Designing a minibinder against a DUF4936 domain-containing protein from Polynucleobacter

An exposed stretch of β-sheet poses a mixed chemical problem. On this target, a DUF4936 domain-containing protein from Polynucleobacter, the strands and neighbouring loops set aromatic and aliphatic side chains beside charged ones. A binder has to cover the greasy surface while leaving each charge either a partner or access to water.

Target sequence: MNLYVYYKFLVDELPGVSSVVQRVQEQLAKEFPGLEFDLLKRPNKDDAGRETWMEIYILSDAVLPQFRLRLDQLALEEGLPHPRLNELFVPIDS

Starting binder, a helical design of 91 residues: SLTEAEKDALRLPIIRRLLDEVVREKGDPELARDLYASYPDIHEQLLGVWRRAAAQGKTEAEIQEEVRDSINLIAEFRQAMLRRERRRRGQ

Backbone model:
Amino acid sequence: MNLYVYYKFLVDELPGVSSVVQRVQEQLAKEFPGLEFDLLKRPNKDDAGRETWMEIYILSDAVLPQFRLRLDQLALEEGLPHPRLNELFVPIDS
Amino acid sequence: SLTEAEKDALRLPIIRRLLDEVVREKGDPELARDLYASYPDIHEQLLGVWRRAAAQGKTEAEIQEEVRDSINLIAEFRQAMLRRERRRRGQ
């Protein structure tokens, strides 16, 4: 399962948020063995000066419900940007 | 006072209008078909956006702008996925 989480925000309003996201991702990797993850952004800001970031998570279908709940809890606790939009994909060969 | 379900019933026509506006602005028929085919799933996320913004005390104008921004972001993500699919098929 490939979970994509994406959002738009003014980076200047949340200084150091990249380190916070990275710590959240590292914590999740400890809690969910075999988790693959990444953090990407669009190269350009929008007209309002906001960046668009994308968190990528690759994990088994069996743990996905527990992972989603834990990710949402950590995102709330750490004050990550919102709203957080998401999409689920499977590899074509699944 | 209104229940959450009653509030959502009032919000959904507005969300649909905002979706229609974004679809028109993008001008991509394949994207339009994709967005409308998946609307039941999209509206669940957009209701979540609305409820969160309302709980933060945002004005209706601010909420609608945030919902429109979310629709734009969904549309851009879906368009990128459609573009990737077209390349995989050699189109």
């Amino acid at each position: 399962m490939n979970l994509y989480v994406y959002y738009k925000f003014l980076v200047d309003e949340l200084p150091g948020v990249s380190s916070v996201v990275q710590r959240v991702q590292e914590q999740l990797a400890k809690e969910f063995p075999g988790l693959e993850f990444d953090l990407l952004k669009r190269p350009n800001k929008d007209d309002a000066g906001r960046e668009t970031w994308m968190e990528i998570y690759i994990l088994s279908d069996a743990v996905l419900p527990q992972f989603r709940l834990r990710l949402d809890q950590l995102a709330l606790e750490e004050g990550l940007p919102h709203p957080r939009l998401n999409e689920l994909f499977v590899p074509i060969d699944s | 006072s209104l229940t959450e379900a009653e509030k959502d019933a009032l919000r959904l026509p507005i969300i649909r209008r905002l979706l229609d506006e974004v679809v028109r602005e993008k001008g991509d028929p394949e994207l339009a078909r994709d967005l409308y085919a998946s609307y039941p799933d999209i509206h669940e996320q957009l209701l979540g956006v609305w409820r969160r913004a309302a709980a933060q005390g945002k004005t209706e104008a601010e909420i609608q702008e945030e919902v429109r921004d979310s629709i734009n972001l969904i549309a851009e993500f879906r368009q990128a996925m459609l573009r990737r699919e077209r390349r995989r098929r050699g189109q």

All structures and effects on binding described here were computed, not measured. At the start, the binder's second helix lay against target H82, P83 and N86, while its third helix ran across the sheet. Each variant was compared with the parent, meaning the best design up to that point, and every change was made in the binder.

1. The short version for E66D+R78W: likely no change in binding. On helix 3, R78 had formed a salt bridge with target E87, and tryptophan replaced it with a hydrogen bond while still resting against that residue, perhaps an even trade. E66 had only grazed target P83, and D66 made no lasting contact. Neither change was kept.

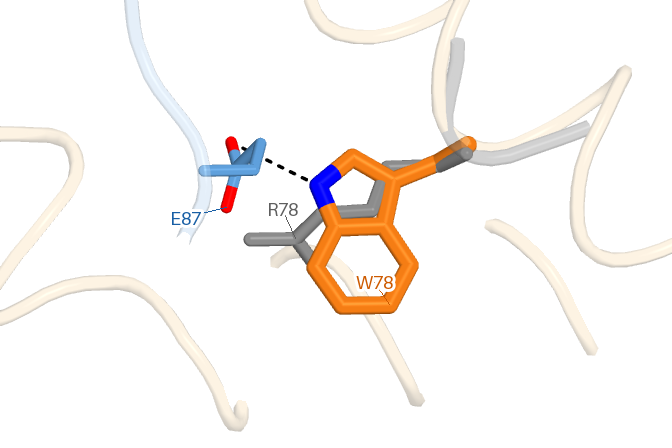
R78W beside target E87, with the old side chain in gray, the new one in orange and the target in blue. Throughout, dashed lines are the polar contacts of just the one model drawn; the description keeps to bonds found in a majority of the models.

2. Against the target, V49M+F77I was predicted to perform worse than the parent. V49 on helix 2 had touched target P83, and F77 on helix 3 had spread over target Y4, Y6, M54, E87 and F89. The variant could not be placed reliably, and either change could have caused the loss. The parent stayed.

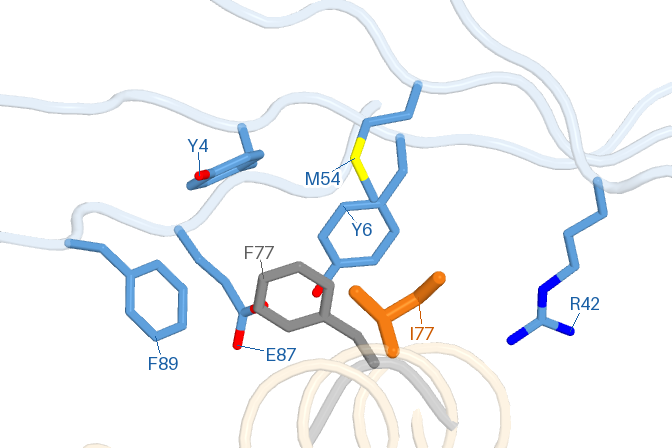
F77I with target Y4, Y6, R42, M54, E87 and F89.

3. With R52Y, interaction with the target was expected to be favoured. This helix 2 position lay against target H82 both before and after, and binder Q45 gained packing against target N86. An aromatic ring plausibly offered the histidine a broader, more rigid face than flexible arginine did. This variant became the parent.

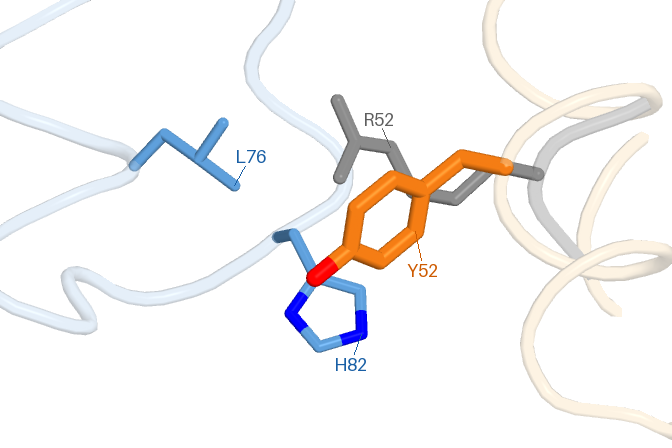
R52Y with target L76 and H82.

4. For D34N+L73H, the prediction was better binding. Position 34 on helix 2 made no lasting contact in either form. On helix 3, H73 kept the leucine's contacts with target Y6, Y7 and L85 and also reached target K8, although binder E76 lost its salt bridge to target R42. A polar side chain may suit this border between greasy and charged surface, but the two changes were not separated. Both were carried forward.

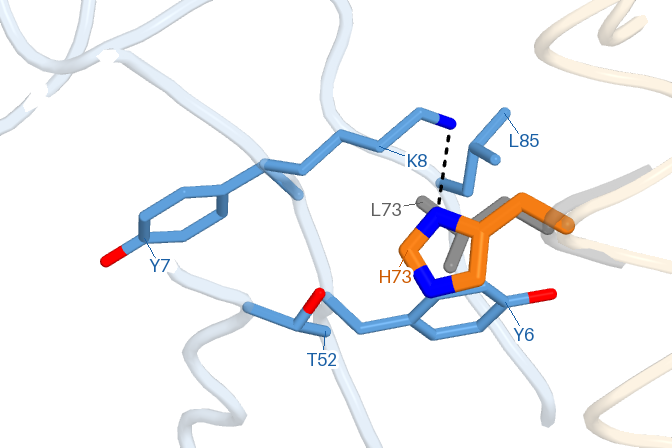
L73H with target Y6, Y7, K8, T52 and L85.

5. The I74F variant was predicted to perform worse than the parent. I74 on helix 3 had rested on target L85, and phenylalanine touched target E87 as well. Extra contact need not help: the bulky ring may have crowded the site or shielded the carboxylate from water. Isoleucine was retained.

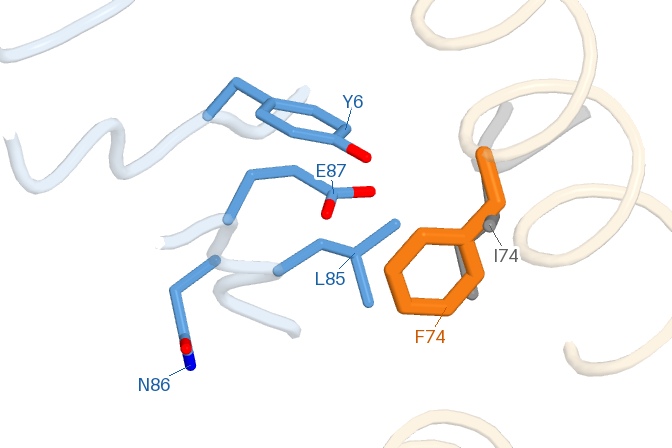
I74F with target Y6, L85, N86 and E87.

6. Under S70I+F77V, the modelled interaction was strongly disfavoured. On helix 3, S70 had sat against target L85, and F77 against target Y4, Y6, E87 and F89. No dependable arrangement emerged for the variant. Added bulk at 70, the missing ring at 77, or both might have unseated the helix, and the pair was dropped.

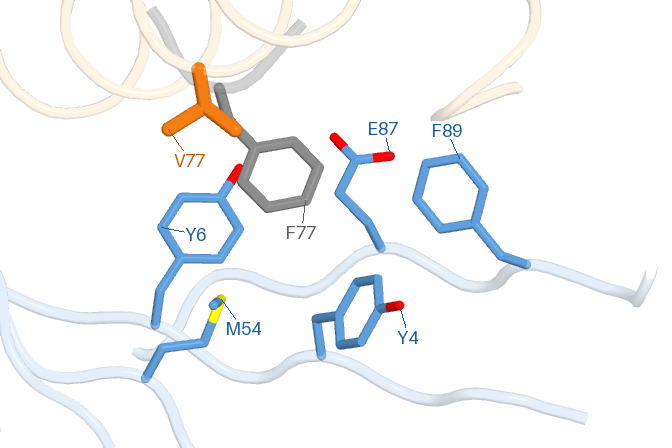
F77V, laid onto the parent's pose, with target Y4, Y6, M54, E87 and F89.

7. The short version for Y52N: likely worse binding. Tyrosine had leaned on target H82, whereas asparagine found no stable partner. Since arginine had also reached that histidine, asparagine was probably too short to span the gap. Y52 stayed.

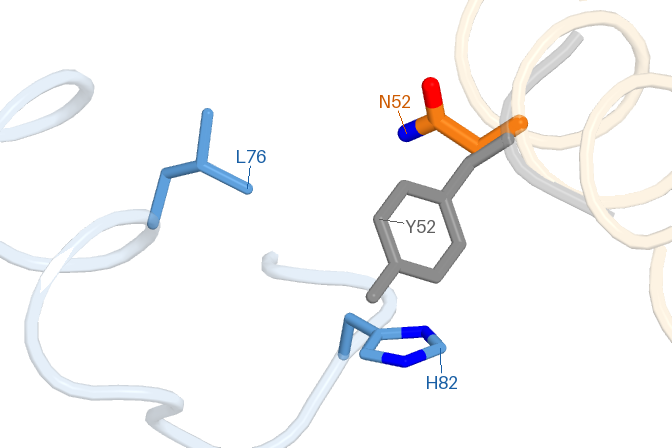
Y52N with target L76 and H82.

8. Against the target, D69W was computed to perform far worse than the parent. D69 on helix 3 had formed salt bridges with target K8 and R50. The variant's placement was uncertain, but a large neutral ring cannot pair charges as a carboxylate does, which may explain the loss. Aspartate was kept.

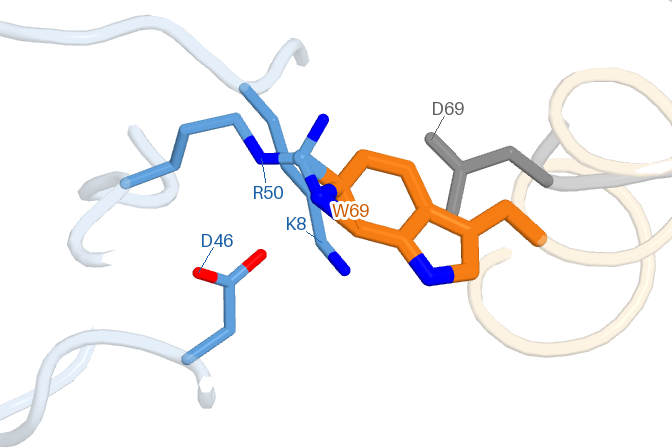
D69W with target K8, D46 and R50.

9. With Q45M+H73L, interaction was predicted to be strongly disfavoured. Q45 on helix 2 had hydrogen-bonded to the backbone of target N86, and methionine gave this up to lie against target L85. Leucine at 73 still met target Y6, Y7 and L85, but touched target T52 in place of K8. Both changes swapped a polar group for a greasy one, and their shares of the loss could not be told apart. Neither was kept.

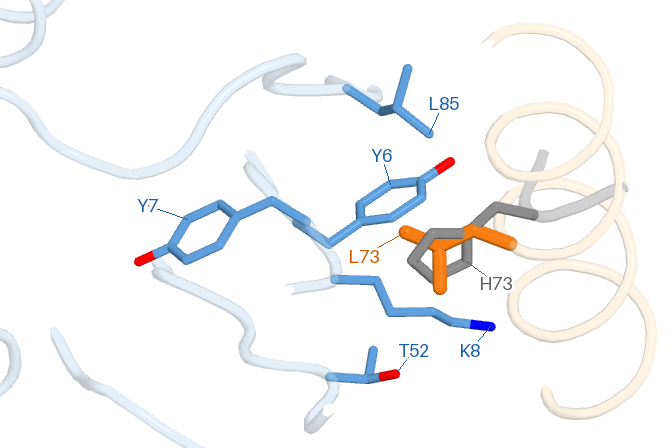
H73L with target Y6, Y7, K8, T52 and L85.

10. For H73V, the prediction was much worse binding. Histidine had spanned target Y6, Y7, K8 and L85, and with valine the binder found no trustworthy position. Valine is short, nonpolar and β-branched, so it may have fallen short of the lysine while also suiting the helix poorly. The parent stood.

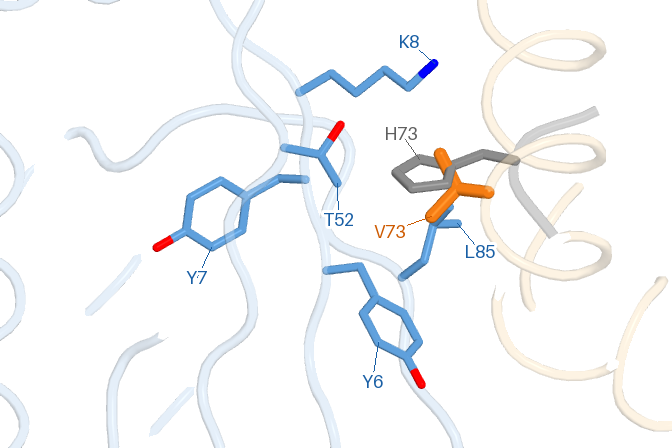
H73V with target Y6, Y7, K8, T52 and L85.

11. The variant with F77I alone was expected to perform worse than the parent. Phenylalanine had covered target Y4, Y6, E87 and F89, whereas isoleucine reached only target Y6 and M54. Binder M81 picked up a contact with target Y4, apparently without making up the difference. A flat ring seemed to fit this broad patch better than a branched chain, and F77 remained.

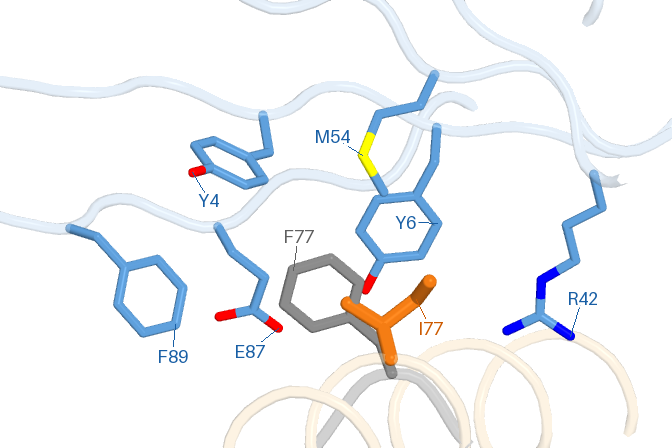
F77I among target Y4, Y6, R42, M54, E87 and F89.

12. Under I74V, the computed interaction was disfavoured. Both residues touched target L85, so no lost partner explained the result. Valine, shorter by one carbon, may simply have packed less snugly. With phenylalanine also worse, the position appeared sensitive to size in both directions, and isoleucine stayed.

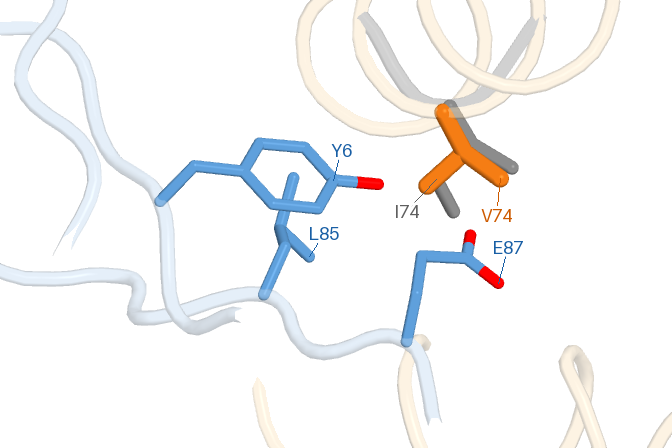
I74V with target Y6, L85 and E87.

13. The short version for F77W+M81F: likely much worse binding. F77 and M81, a turn apart on helix 3, had both pressed on target F89, with F77 extending to target Y4, Y6 and E87. The variant gave no reliable complex. Enlarging both neighbours may have overfilled their shared space, though either could have been responsible alone. Both changes were discarded.

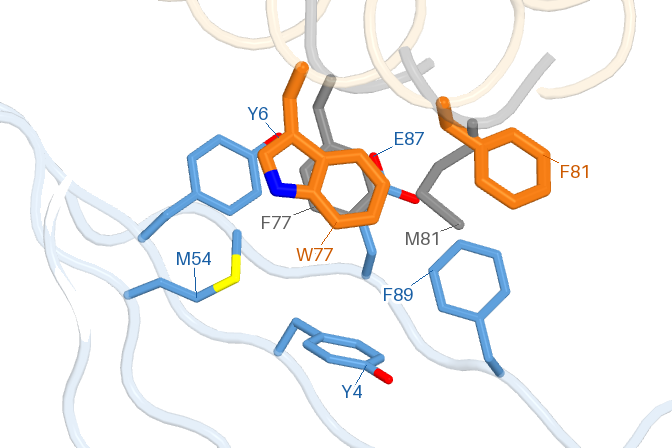
F77W+M81F with target Y4, Y6, M54, E87 and F89.

14. Against the target, H73F+R78F was predicted to perform far worse than the parent. H73 had contacted target Y6, Y7, K8 and L85, and R78 had paired with target E87. Where the new rings would sit was unresolved. Removing polar groups next to target charges was a plausible cause, though not one assignable to either position. The parent was retained.

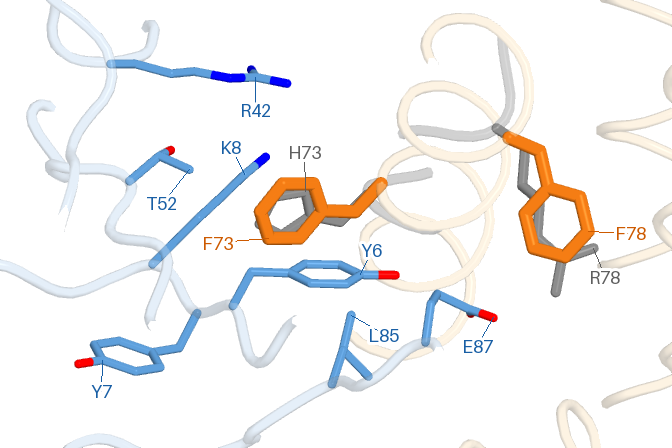
H73F+R78F with target Y6, Y7, K8, R42, T52, L85 and E87.

15. With I74A+F77S+R78M, interaction was expected to be strongly disfavoured. Together these changes shortened the side chain on target L85, removed the ring from the patch around target Y6 and F89, and took away the charge facing target E87. The binder could no longer be positioned with confidence, perhaps because helix 3 had lost so much of its contact face. None was carried forward.

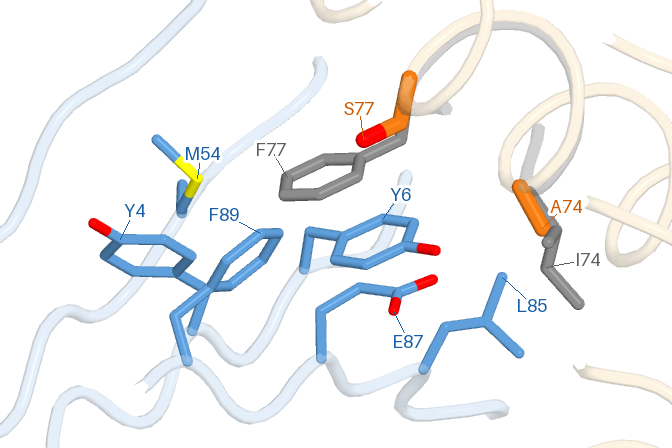
I74A and F77S with target Y4, Y6, M54, L85, E87 and F89.

16. For A5E, the prediction was essentially unchanged binding. Neither alanine nor glutamate at this helix 1 position made lasting contact with the target, consistent with a site away from the interface. The change was not kept.

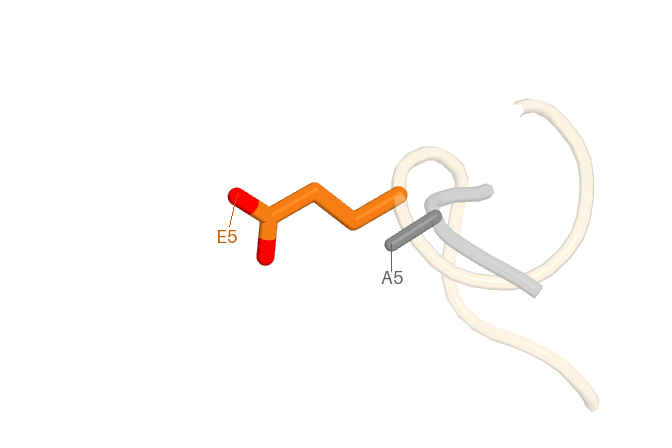
A5E, with no target residue near enough to be drawn.

17. The E66I variant was predicted to perform better than the parent. Glutamate at this helix 3 position had no stable partner, whereas isoleucine settled against target P83. Proline presents a nonpolar ring, which probably suited a hydrocarbon side chain better than it did glutamate or the aspartate tried earlier. This variant became the parent.

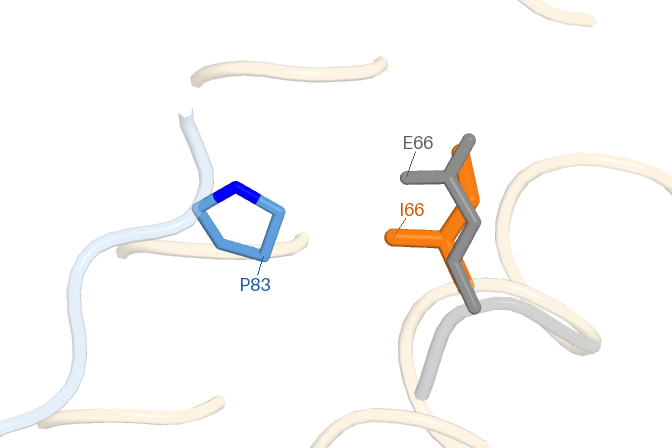
E66I with target P83.

18. Under Y39A+H73Q+R83E, the modelled interaction was favoured. Binder positions 39 on helix 2 and 83 on helix 3 made no lasting target contact before or after. Q73 kept the histidine's contacts with target K8 and L85 but let go of target Y6 and Y7. The contacts did not explain the gain, and no single change could take the credit. All three entered the parent.

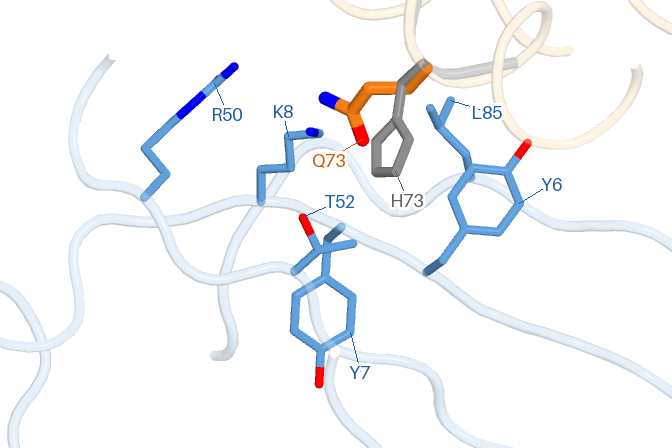
H73Q with target Y6, Y7, K8, R50, T52 and L85.

19. The short version for Q45H: likely much worse binding. The glutamine's hydrogen bond to the backbone of target N86 disappeared, histidine lay against target L85 instead, and binder I74 lost its own contact with that leucine. Methionine had made the same switch of partner, suggesting that the reach and geometry of the glutamine amide mattered here. Q45 was retained.

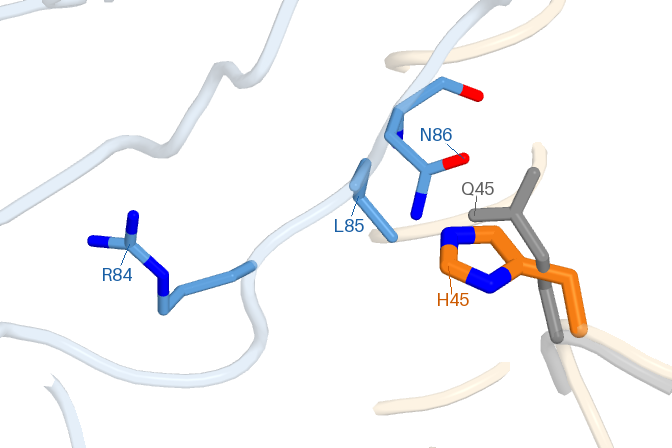
Q45H with target R84, L85 and N86.

The best design overall carried D34N+Y39A+R52Y+E66I+L73Q+R83E relative to the start. It was predicted to bind far better than the starting design, and its interface was modelled with confidence.

Final sequence: SLTEAEKDALRLPIIRRLLDEVVREKGDPELARNLYASAPDIHEQLLGVWRYAAAQGKTEAEIQEIVRDSINQIAEFRQAMLERERRRRGQ

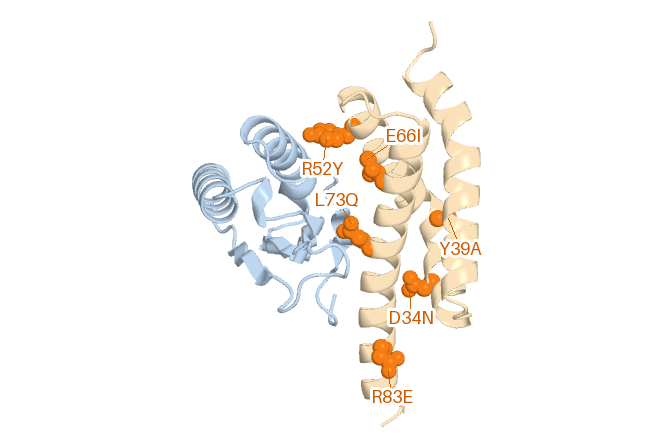
The whole final complex, with the target in pale blue, the binder in pale orange and the side chains that differ from the start as orange spheres.

For this target, the predictions favoured a closely fitted hydrophobic centre on binder helix 3. It called for phenylalanine at 77, over target Y6, M54, E87 and F89, and a medium-sized isoleucine at 74, on target L85. Binder S70 on target L85 and binder M81 on target F89 flanked them, though neither was varied alone. Along the neighbouring loop, the predictions preferred an aromatic residue at binder position 52, against target H82 and the nearby helical L76, and an aliphatic one at 66, joining binder V49 on target P83.

Around that centre, they favoured specific polar partners: glutamine at 45 for the backbone of target N86, aspartate at 69 for target R50, and a polar residue with some reach at 73, glutamine or histidine, beside target K8 and L85. Binder E76 and R78 added salt bridges to target K8 and E87 respectively, although a hydrogen-bonding tryptophan at 78 appeared tolerable. The changes to avoid were those that gave up the backbone hydrogen bond at 45, put neutral bulk at 69, cut back the side chain at 52 or 77, placed a short greasy residue at 73, or made 74 larger or smaller.